The most distinctive residue of this site is a serine at the start of a helix on a small, strongly acidic protein: in carrier proteins, a conserved serine of this kind holds the cofactor arm on which cargo is carried. The target is a carrier domain-containing protein from Actinomycetota, and the sequence may be one domain of it. The binder is a minibinder of 69 residues whose contacts all come from two helices.

Target sequence: MANVDSSVDESVKEAVTEALALDDDEVTMESTLMNDLGAESIDLLDILFRIEKSTGVKIEASDLGDYIQGGIPDDEFSDDSEVITAKGAEHLAKIMPQLDPSDVEGSVKADEVIGLFTVQNLVDLVKSRANRAA

Starting binder sequence: SLLERLQRTAKTLEDQLRALFFQVDDLEAQGPGIPGIRKGINALQKEIRETFVDFEATMFMIARVRRNQ

Computed backbone of the complex, before any changes:
């Protein structure tokens, strides 16, 4: 589909603005959903459901978690205190290119990663799921 | 297994939440002029909040079970 990427960008931004009752100019691709825009966990589900409605791409809460962890086993992704390991940080920097792995390793807990997730990161996830052809 | 049952419960709750959010969106699209629509939206939003509590608790338990396997 020739315009799928631009359509996804617009659909994701609209889902975010509608779920959070924001104006279009309040949302940038670099905005973090939770820390910058004020989304709570329930709002993240609302956003994902709106994206499904507009794009047909279904992303469940488990899919989001799997994307963030990248198939890395729990005990390799984070340590016993749930702090991100070097391996986890390297993976996270690949899917969230705005992150420096040295700022994440040893400093960020696994349950805090979602607070760093940006609109662009969500767009990339949606495109990844839309383009998952064999 | 316990993990599989928790995962099925979480899936059920997520599907319930999806339906509830779609219903709110449908009512909001009909506009404020329809009698009873605000009361209907408020009731759905209450149900969303209650269902989300169960969903989060289930997701928390899934995470704990996975760490113990």
């Amino acid at each position: 589909m020739a315009n799928v990427d631009s359509s996804v960008d617009e659909s994701v931004k609209e889902a975010v603005t509608e779920a959070l009752a924001l104006d279009d100019d309040e949302v940038t691709m670099e905005s973090t959903l939770m820390n910058d825009l004020g989304a709570e966990s329930i709002d993240l589900l609302d956003i994902l459901f709106r994206i499904e409605k507009s794009t047909g791409v279904k992303i469940e809460a488990s899919d989001l978690g799997d994307y963030i962890q990248g198939g890395i086993p729990d005990d390799e992704f984070s340590d016993d205190s749930e702090v991100i390991t070097a391996k986890g940080a390297e993976h996270l920097a690949k899917i969230m290119p705005q992150l420096d792995p040295s700022d994440v390793e040893g400093s960020v807990k696994a349950d805090e990663v979602i607070g760093l997730f940006t609109v662009q990161n969500l767009v990339d996830l949606v495109k990844s799921r839309a383009n998952r052809a064999a | 297994s316990l993990l599989e049952r928790l995962q099925r419960t979480a899936k059920t709750l997520e599907d319930q939440l999806r339906a509830l959010f779609f219903q709110v969106d449908d009512l909001e699209a009909q506009g404020p002029g329809i009698p009873g629509i605000r009361k209907g939206i408020n009731a759905l939003q209450k149900e969303i909040r209650e269902t989300f509590v169960d969903f989060e608790a289930t997701m928390f338990m899934i995470a704990r079970v996975r760490r113990n396997q």

The serine is target Ser41. Around it, the target offers a greasy patch (Ile42, Leu45, Phe49), basic residues (Arg50, Lys53, Lys58) and many acids (including Asp46, Glu52, Glu60 and Asp74). In the starting model, binder helix 1 lies along Phe49 and the charged residues near it, while helix 2 covers Ser41, Ile42 and Leu45 and reaches Asp74 and Ser78 with two arginines. Both the structures and the effects on binding given here are computed, read from a structure prediction model's view of the interface, and none has been measured. Each variant below is built on the incumbent, the best design so far, and compared with it.

The first variant is Q7R/D54P, with one change in each binder helix. Neither Gln7 nor Asp54 has a steady contact with the target. Predicted affinity rises, and the variant becomes the incumbent. Arg7 and Pro54 do not touch the target steadily either, so the contacts leave the gain unexplained, and the two changes cannot be told apart.

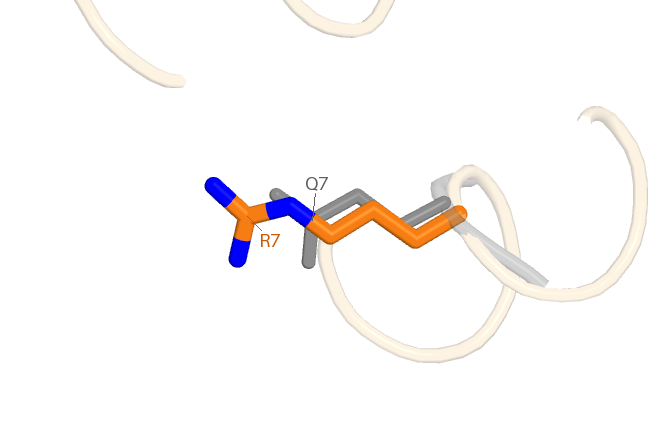
Close-up of Q7R, with the old side chain in gray and the new one in orange; target residues would be blue, but none is close enough to be drawn. Only one of the repeated predictions is pictured each time, with dashes for its possible hydrogen bonds; only those that persist from model to model count as bonds in the text.

The next variant, F21Y/M59I, alters both helices. Binder Phe21 packs against target Asp46 and Phe49, and binder Met59 lightly grazes target Ala61 and Ser62. The pair is predicted to weaken binding, so the incumbent stays. Tyr21 keeps the packing and adds a hydrogen bond to the backbone of target Ile42, but Ile59 no longer reaches the target and binder Ile48 loses its packing on Ile42. The lost nonpolar contact may outweigh the new hydrogen bond, though the two changes were not separated.

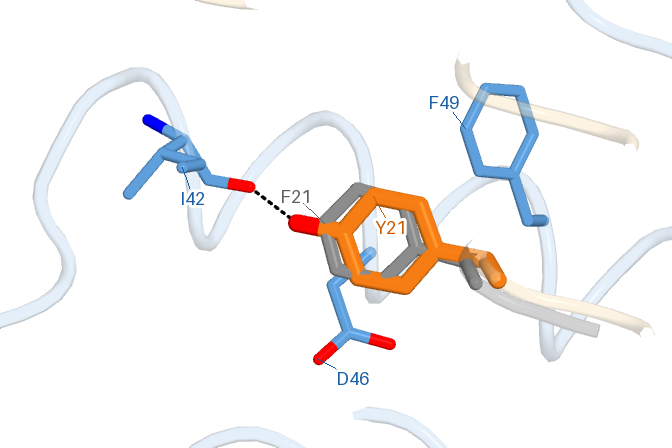
Close-up of F21Y beside target Ile42, Asp46 and Phe49.

F22W enlarges an aromatic side chain on helix 1. Binder Phe22 packs on target Phe49. Predicted binding is unchanged, and the incumbent is kept. Trp22 shifts its packing to target Glu52 and Lys53 and hydrogen-bonds to the backbone of Phe49; one set of contacts seems to replace the other at no net gain.

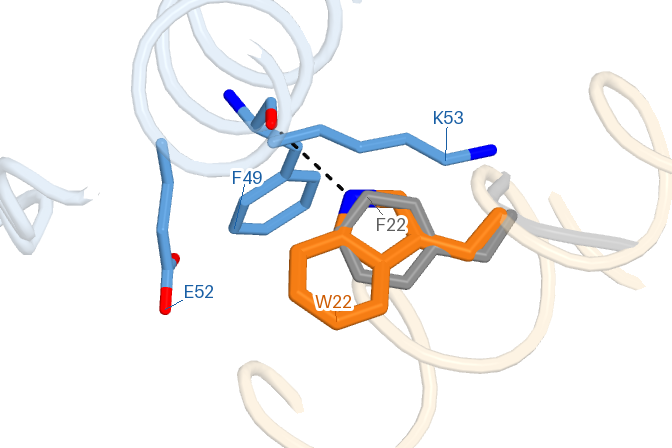
Close-up of F22W beside target Phe49, Glu52 and Lys53.

T9I/G33E changes helix 1 and the loop between the helices. Neither binder Thr9 nor Gly33 has a steady target contact. The variant is predicted to be harmless but no improvement, and the incumbent stands. Ile9 and Glu33 make no steady contact either, which fits the flat result.

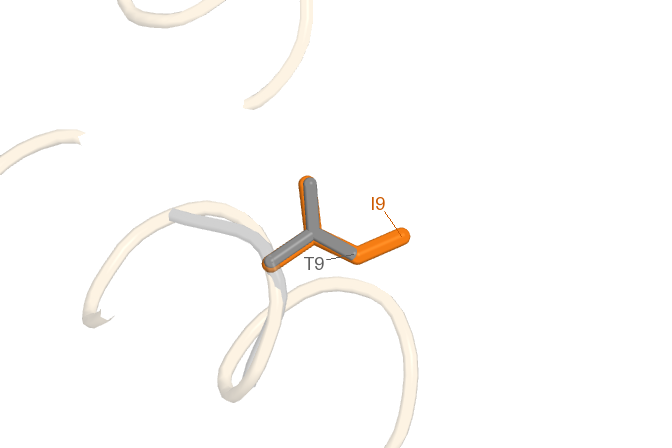
Close-up of T9I, where no target residue is close enough to be drawn.

D25Y replaces an acid on helix 1 with a large aromatic residue. Binder Asp25 forms salt bridges with target Arg50 and Lys53. The change is predicted to strengthen binding, and D25Y joins Q7R and D54P in the new incumbent. Tyr25 gives up both salt bridges but packs on target Phe49 and Arg50, and it hydrogen-bonds to both the backbone and the side chain of target Asp46. Nearby, binder Leu17 now packs on Leu45, Phe22 on Glu52, and binder Glu56 hydrogen-bonds to Ser41. A likely reason is that a broad aromatic ring with a polar tip suits this mixed surface better than a small acid.

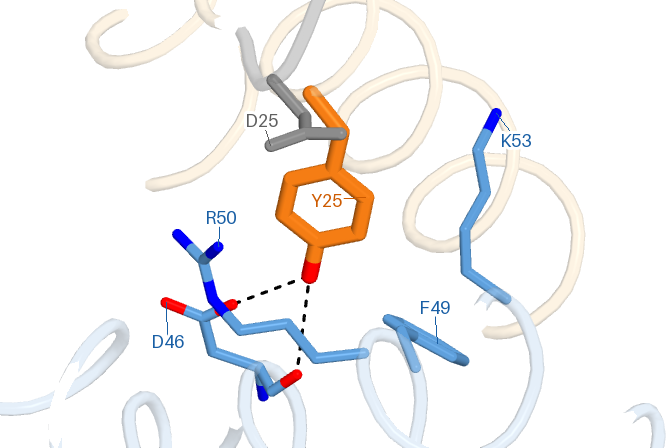
Close-up of D25Y beside target Asp46, Phe49, Arg50 and Lys53.

R18Y removes a positive charge from the middle of helix 1. Binder Arg18 packs on target Phe49 and forms a salt bridge with target Glu52, although it also sits near the like-charged Lys58. Predicted affinity falls steeply, and the change is not kept. Tyr18 has only a hydrogen bond to the backbone of target Ile59, and binder Glu14 and Leu17 lose their packing on Phe49. Tyrosine cannot replace the charge that pairs with Glu52, which probably accounts for part of the loss.

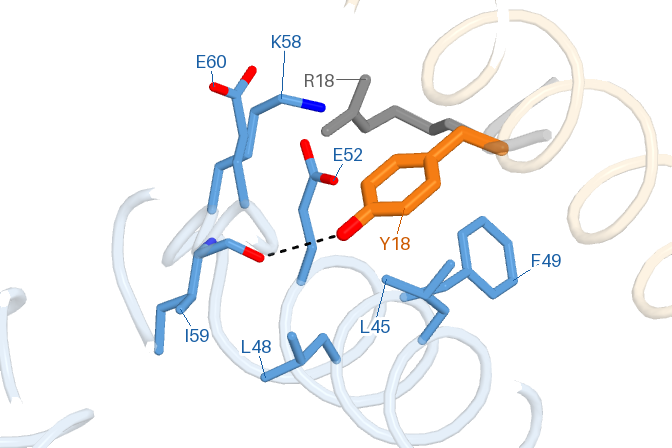
Close-up of R18Y beside target Leu45, Leu48, Phe49, Glu52, Lys58, Ile59 and Glu60.

F55V/R66G trims two side chains on helix 2. Binder Phe55 packs on target Leu45 and Ala61, and binder Arg66 forms a salt bridge with target Asp74. The pair is expected to be a weaker binder, so the incumbent remains. Val55 has no steady contact, Gly66 only brushes Asp74, and Leu17 loses its packing on both Leu45 and Phe49. Valine is probably too small to fill the place of phenylalanine, but this pair alone cannot apportion the blame.

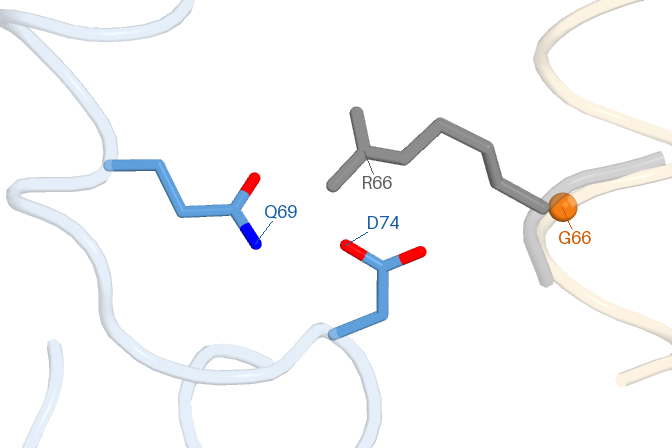
Close-up of R66G beside target Gln69 and Asp74.

L17I/R38Q makes a subtle change on helix 1 and a polar one on helix 2. Binder Leu17 packs on target Leu45 and Phe49; binder Arg38 has no steady contact. Predicted binding holds level, and the incumbent is retained. Ile17 keeps Leu45 but not Phe49, Gln38 still touches nothing steadily, and the Glu56 bond to Ser41 is lost. Isoleucine is as greasy as leucine and similar in size, which may be why little changes.

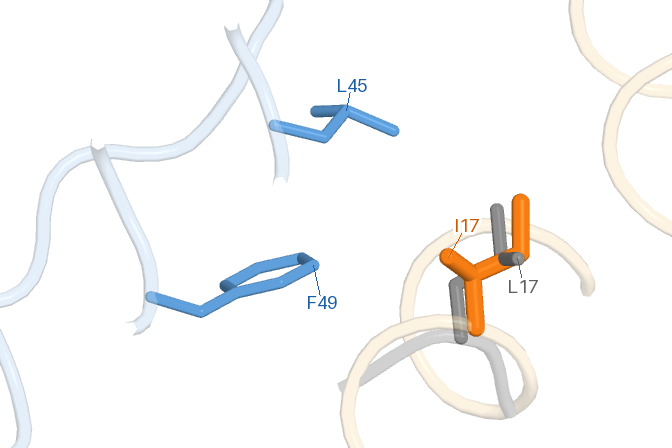
Close-up of L17I beside target Leu45 and Phe49.

F22Y returns to helix 1, where binder Phe22 in the incumbent packs on target Phe49, Glu52 and Lys53. The variant is predicted to bind about as well as the incumbent, which stays. Tyr22 packs on Lys53 and hydrogen-bonds to Glu52, but leaves Phe49. As with tryptophan, the polar contact gained seems to balance the packing lost.

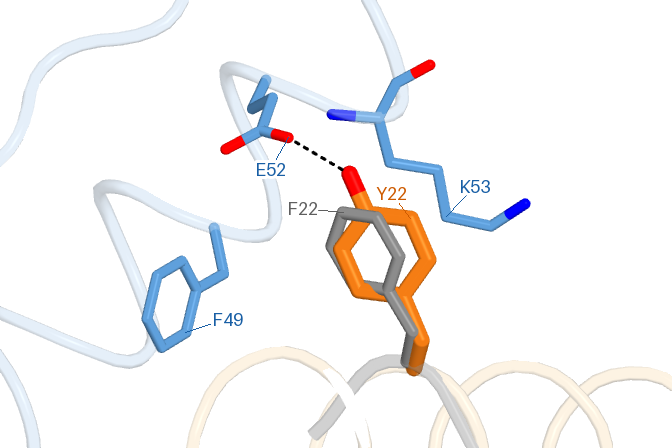
Close-up of F22Y beside target Phe49, Glu52 and Lys53.

R67Q takes a charge from the end of helix 2. Binder Arg67 packs on target Asp74, hydrogen-bonds to the side chain of Ser78, and also bonds to the backbones of Asp74, Ser78 and Asp79. For all that, the change is predicted to be harmless, with no gain to carry forward. Gln67 trades this network for a hydrogen bond to target Glu82, and Glu56 loses Ser41. The contacts alone would suggest a loss, so they do not explain the result.

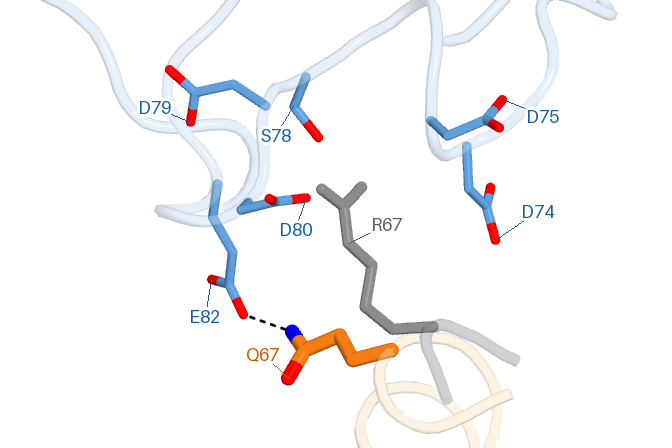
Close-up of R67Q beside target Asp74, Asp75, Ser78, Asp79, Asp80 and Glu82.

R18Y/Y25F combines the tyrosine already seen at position 18 with the removal of a hydroxyl at position 25. Binder Arg18 has its packing on target Phe49 and its salt bridge with Glu52; binder Tyr25 packs on Phe49 and Arg50 and hydrogen-bonds to Asp46. The pair is expected to be a far weaker binder, and the incumbent is untouched. Tyr18 again bonds only to the backbone of Ile59, while Phe25 packs on Phe49 and Lys53 without any bond to Asp46. R18Y alone brought a similarly large drop, so the cost of Y25F cannot be read from this pair.

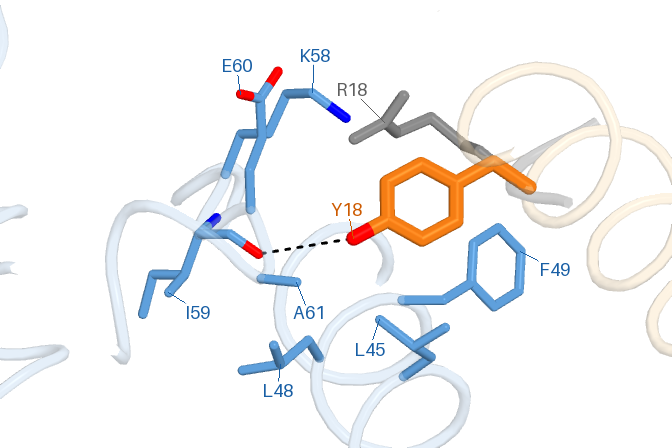
Close-up of R18Y, here made together with Y25F, beside target Leu45, Leu48, Phe49, Lys58, Ile59, Glu60 and Ala61.

F52Y adds a hydroxyl on helix 2. Binder Phe52 packs on target Ser41, Ile42 and Leu45. Predicted affinity barely moves, and the incumbent holds. Tyr52 keeps all that packing and gains a hydrogen bond to Ser41, while Glu56 loses its own bond to that serine. One polar contact has perhaps simply taken over from another.

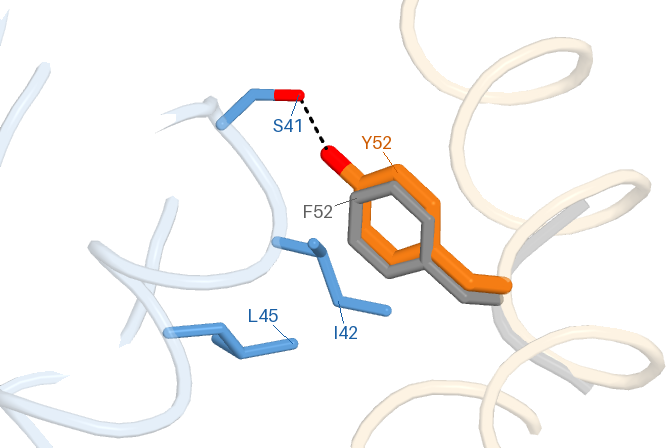
Close-up of F52Y beside target Ser41, Ile42 and Leu45.

R18T/R49K shortens one arginine and swaps another for lysine. Binder Arg18 holds target Phe49 and Glu52 as before; binder Arg49, on helix 2, only skims target Ile42. Predicted binding is reduced, and neither change is kept. Thr18 still packs on Phe49 but has no salt bridge with Glu52, whereas Lys49 skims Ile42 just as the arginine did. The missing charge at position 18 is the likelier cause, though the pair does not prove it.

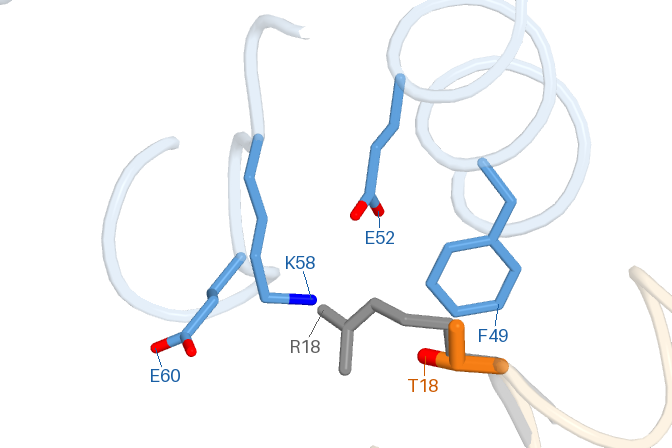
Close-up of R18T beside target Phe49, Glu52, Lys58 and Glu60.

E14Q/I48N neutralizes an acid on helix 1 and puts a polar residue in a greasy spot on helix 2. Binder Glu14 packs on target Phe49 and Glu60 and hydrogen-bonds to the backbone of Ala61; binder Ile48 packs on target Ile42. The pair is predicted to be very harmful, and the incumbent survives. Gln14 keeps every one of those contacts and adds Leu45, but Asn48 hardly meets Ile42, and the salt bridge between binder Asp26 and target Lys53 is lost. Polar asparagine is a poor match for isoleucine, which makes I48N the chief suspect.

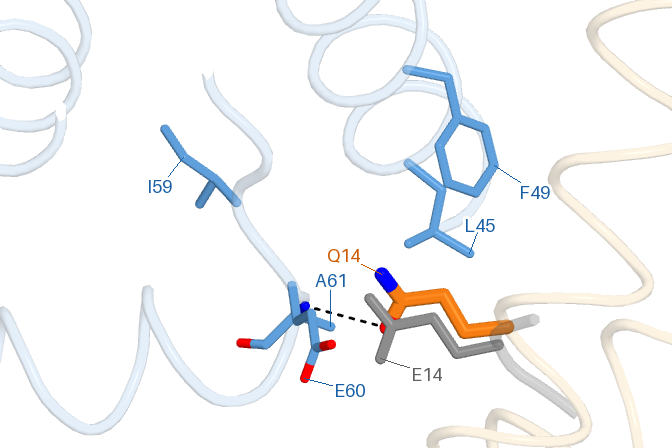
Close-up of E14Q beside target Leu45, Phe49, Ile59, Glu60 and Ala61.

R18K/Y25R keeps the charge at position 18 and brings a new one to position 25. Binder Arg18 pairs with target Glu52, and binder Tyr25 engages Asp46, Phe49 and Arg50. The variant is predicted to bind less well than the incumbent, which is kept. Lys18 preserves all the contacts of the arginine. Arg25, however, loses Asp46 and Phe49 and lies against the like-charged Arg50, and binder Asp26 and Glu28 lose their salt bridges with Lys53 and Arg50. Repulsion around position 25 is a reasonable inference, though R18K was not tested alone.

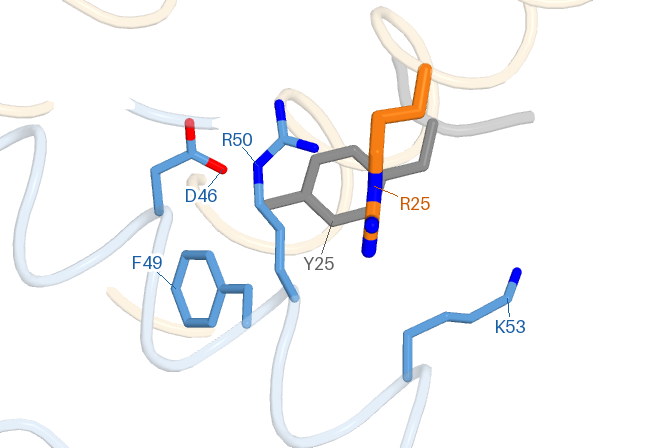
Close-up of Y25R beside target Asp46, Phe49, Arg50 and Lys53.

R66N revisits the end of helix 2, where binder Arg66 forms its salt bridge with target Asp74. Predicted binding is unchanged, and the incumbent stays. Asn66 scarcely meets Asp74, so this salt bridge appears to add little. That shifts suspicion in the earlier F55V/R66G pair towards F55V, although glycine is not asparagine.

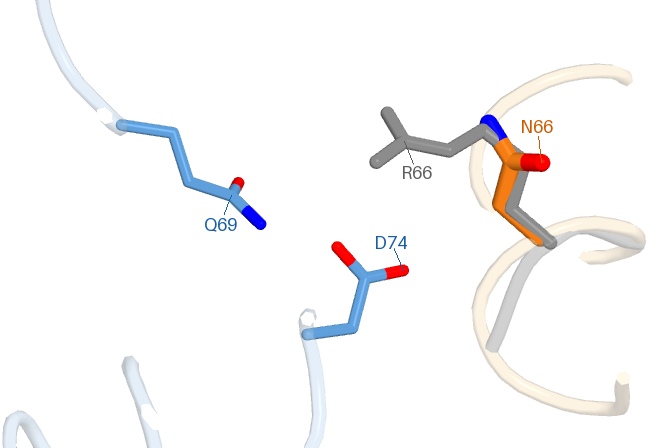
Close-up of R66N beside target Gln69 and Asp74.

F22Q tests a polar, non-aromatic residue where binder Phe22 packs on target Phe49, Glu52 and Lys53. The change is predicted to be harmless, and the incumbent remains. Gln22 makes only slight contact with Phe49 and Lys53, and Asp26 loses its salt bridge with Lys53. Since tryptophan and tyrosine were also neutral here, the position seems to need neither an aromatic ring nor close packing.

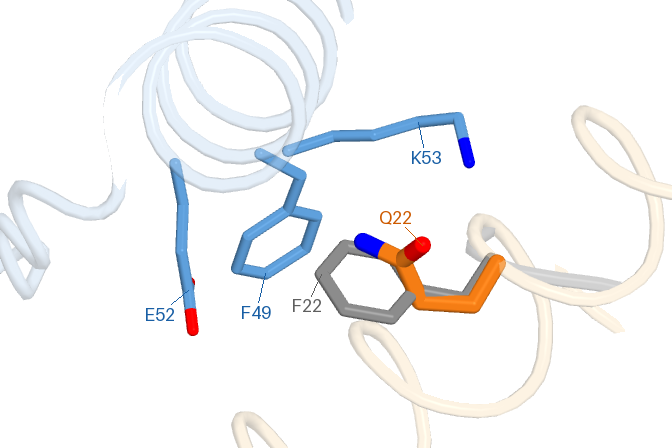
Close-up of F22Q beside target Phe49, Glu52 and Lys53.

E14A cuts a side chain on helix 1 back to a stub. Binder Glu14 packs on target Phe49 and Glu60 and hydrogen-bonds to the backbone of Ala61. The variant is expected to bind neither better nor worse, so the incumbent is not replaced. Ala14 just reaches Phe49 and loses the rest. These contacts therefore look dispensable, which again points to I48N as the harmful half of E14Q/I48N.

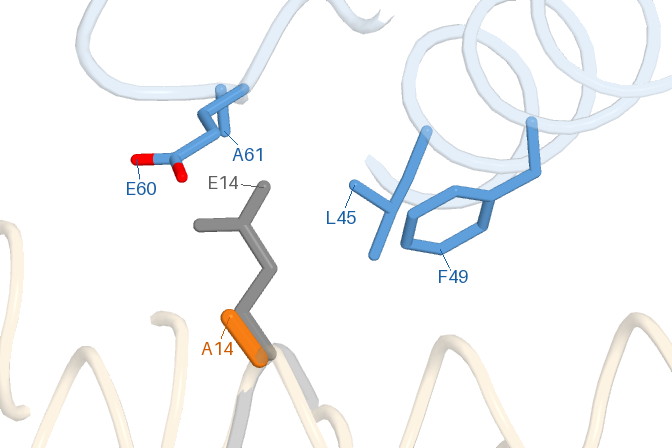
Close-up of E14A beside target Leu45, Phe49, Glu60 and Ala61.

The overall best is thus the design carrying Q7R, D54P and D25Y, which is predicted to be a far stronger binder than the starting one.

Final binder sequence: SLLERLRRTAKTLEDQLRALFFQVYDLEAQGPGIPGIRKGINALQKEIRETFVPFEATMFMIARVRRNQ

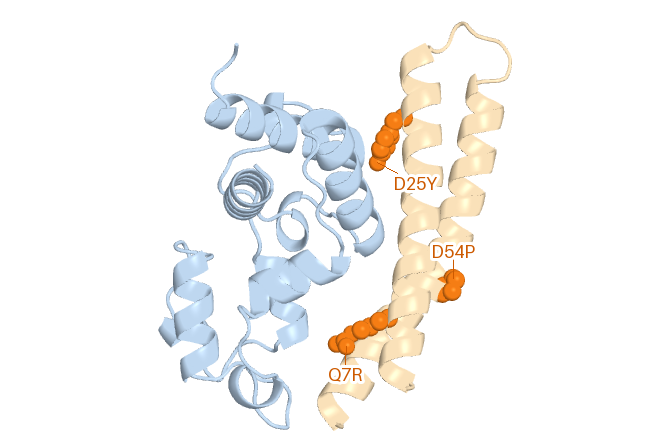
The whole final complex, with the target in pale blue, the binder in pale orange, and the side chains that differ from the start (Arg7, Tyr25 and Pro54) as orange spheres.

Taken together, the predictions favor a binder that matches this target's mix of greasy and charged surface. Position 18 carries the clearest demand: a long, positively charged side chain that packs on target Phe49 and pairs with Glu52. Tyrosine there is very costly on its own, threonine looks poor in a pair, and lysine keeps the contacts but remains unproven. Position 25 favors tyrosine over aspartate, for its ring against Phe49 and Arg50 and its hydrogen bonds to Asp46; arginine, beside target Arg50, is best avoided, and the worth of the hydroxyl alone is unsettled.

On helix 2, positions 48 and 55 probably need nonpolar side chains, with a large one at 55, to cover Ile42, Leu45 and Ala61; the evidence comes from pairs and is less firm. Position 52 accepts phenylalanine or tyrosine over Ser41, and position 17 appears to accept leucine or isoleucine. Positions 14, 22, 66 and 67 tolerate the single changes tried, even where visible contacts vanish, so a salt bridge or hydrogen bond in a model is not proof that it matters. Nor is a lack of contact proof that a position is idle: Q7R/D54P is predicted to help without touching the target, for reasons the contacts do not show. What to avoid, above all, is losing the positive charge opposite Glu52, placing one against Arg50, or putting small or polar residues where helix 2 covers the greasy patch.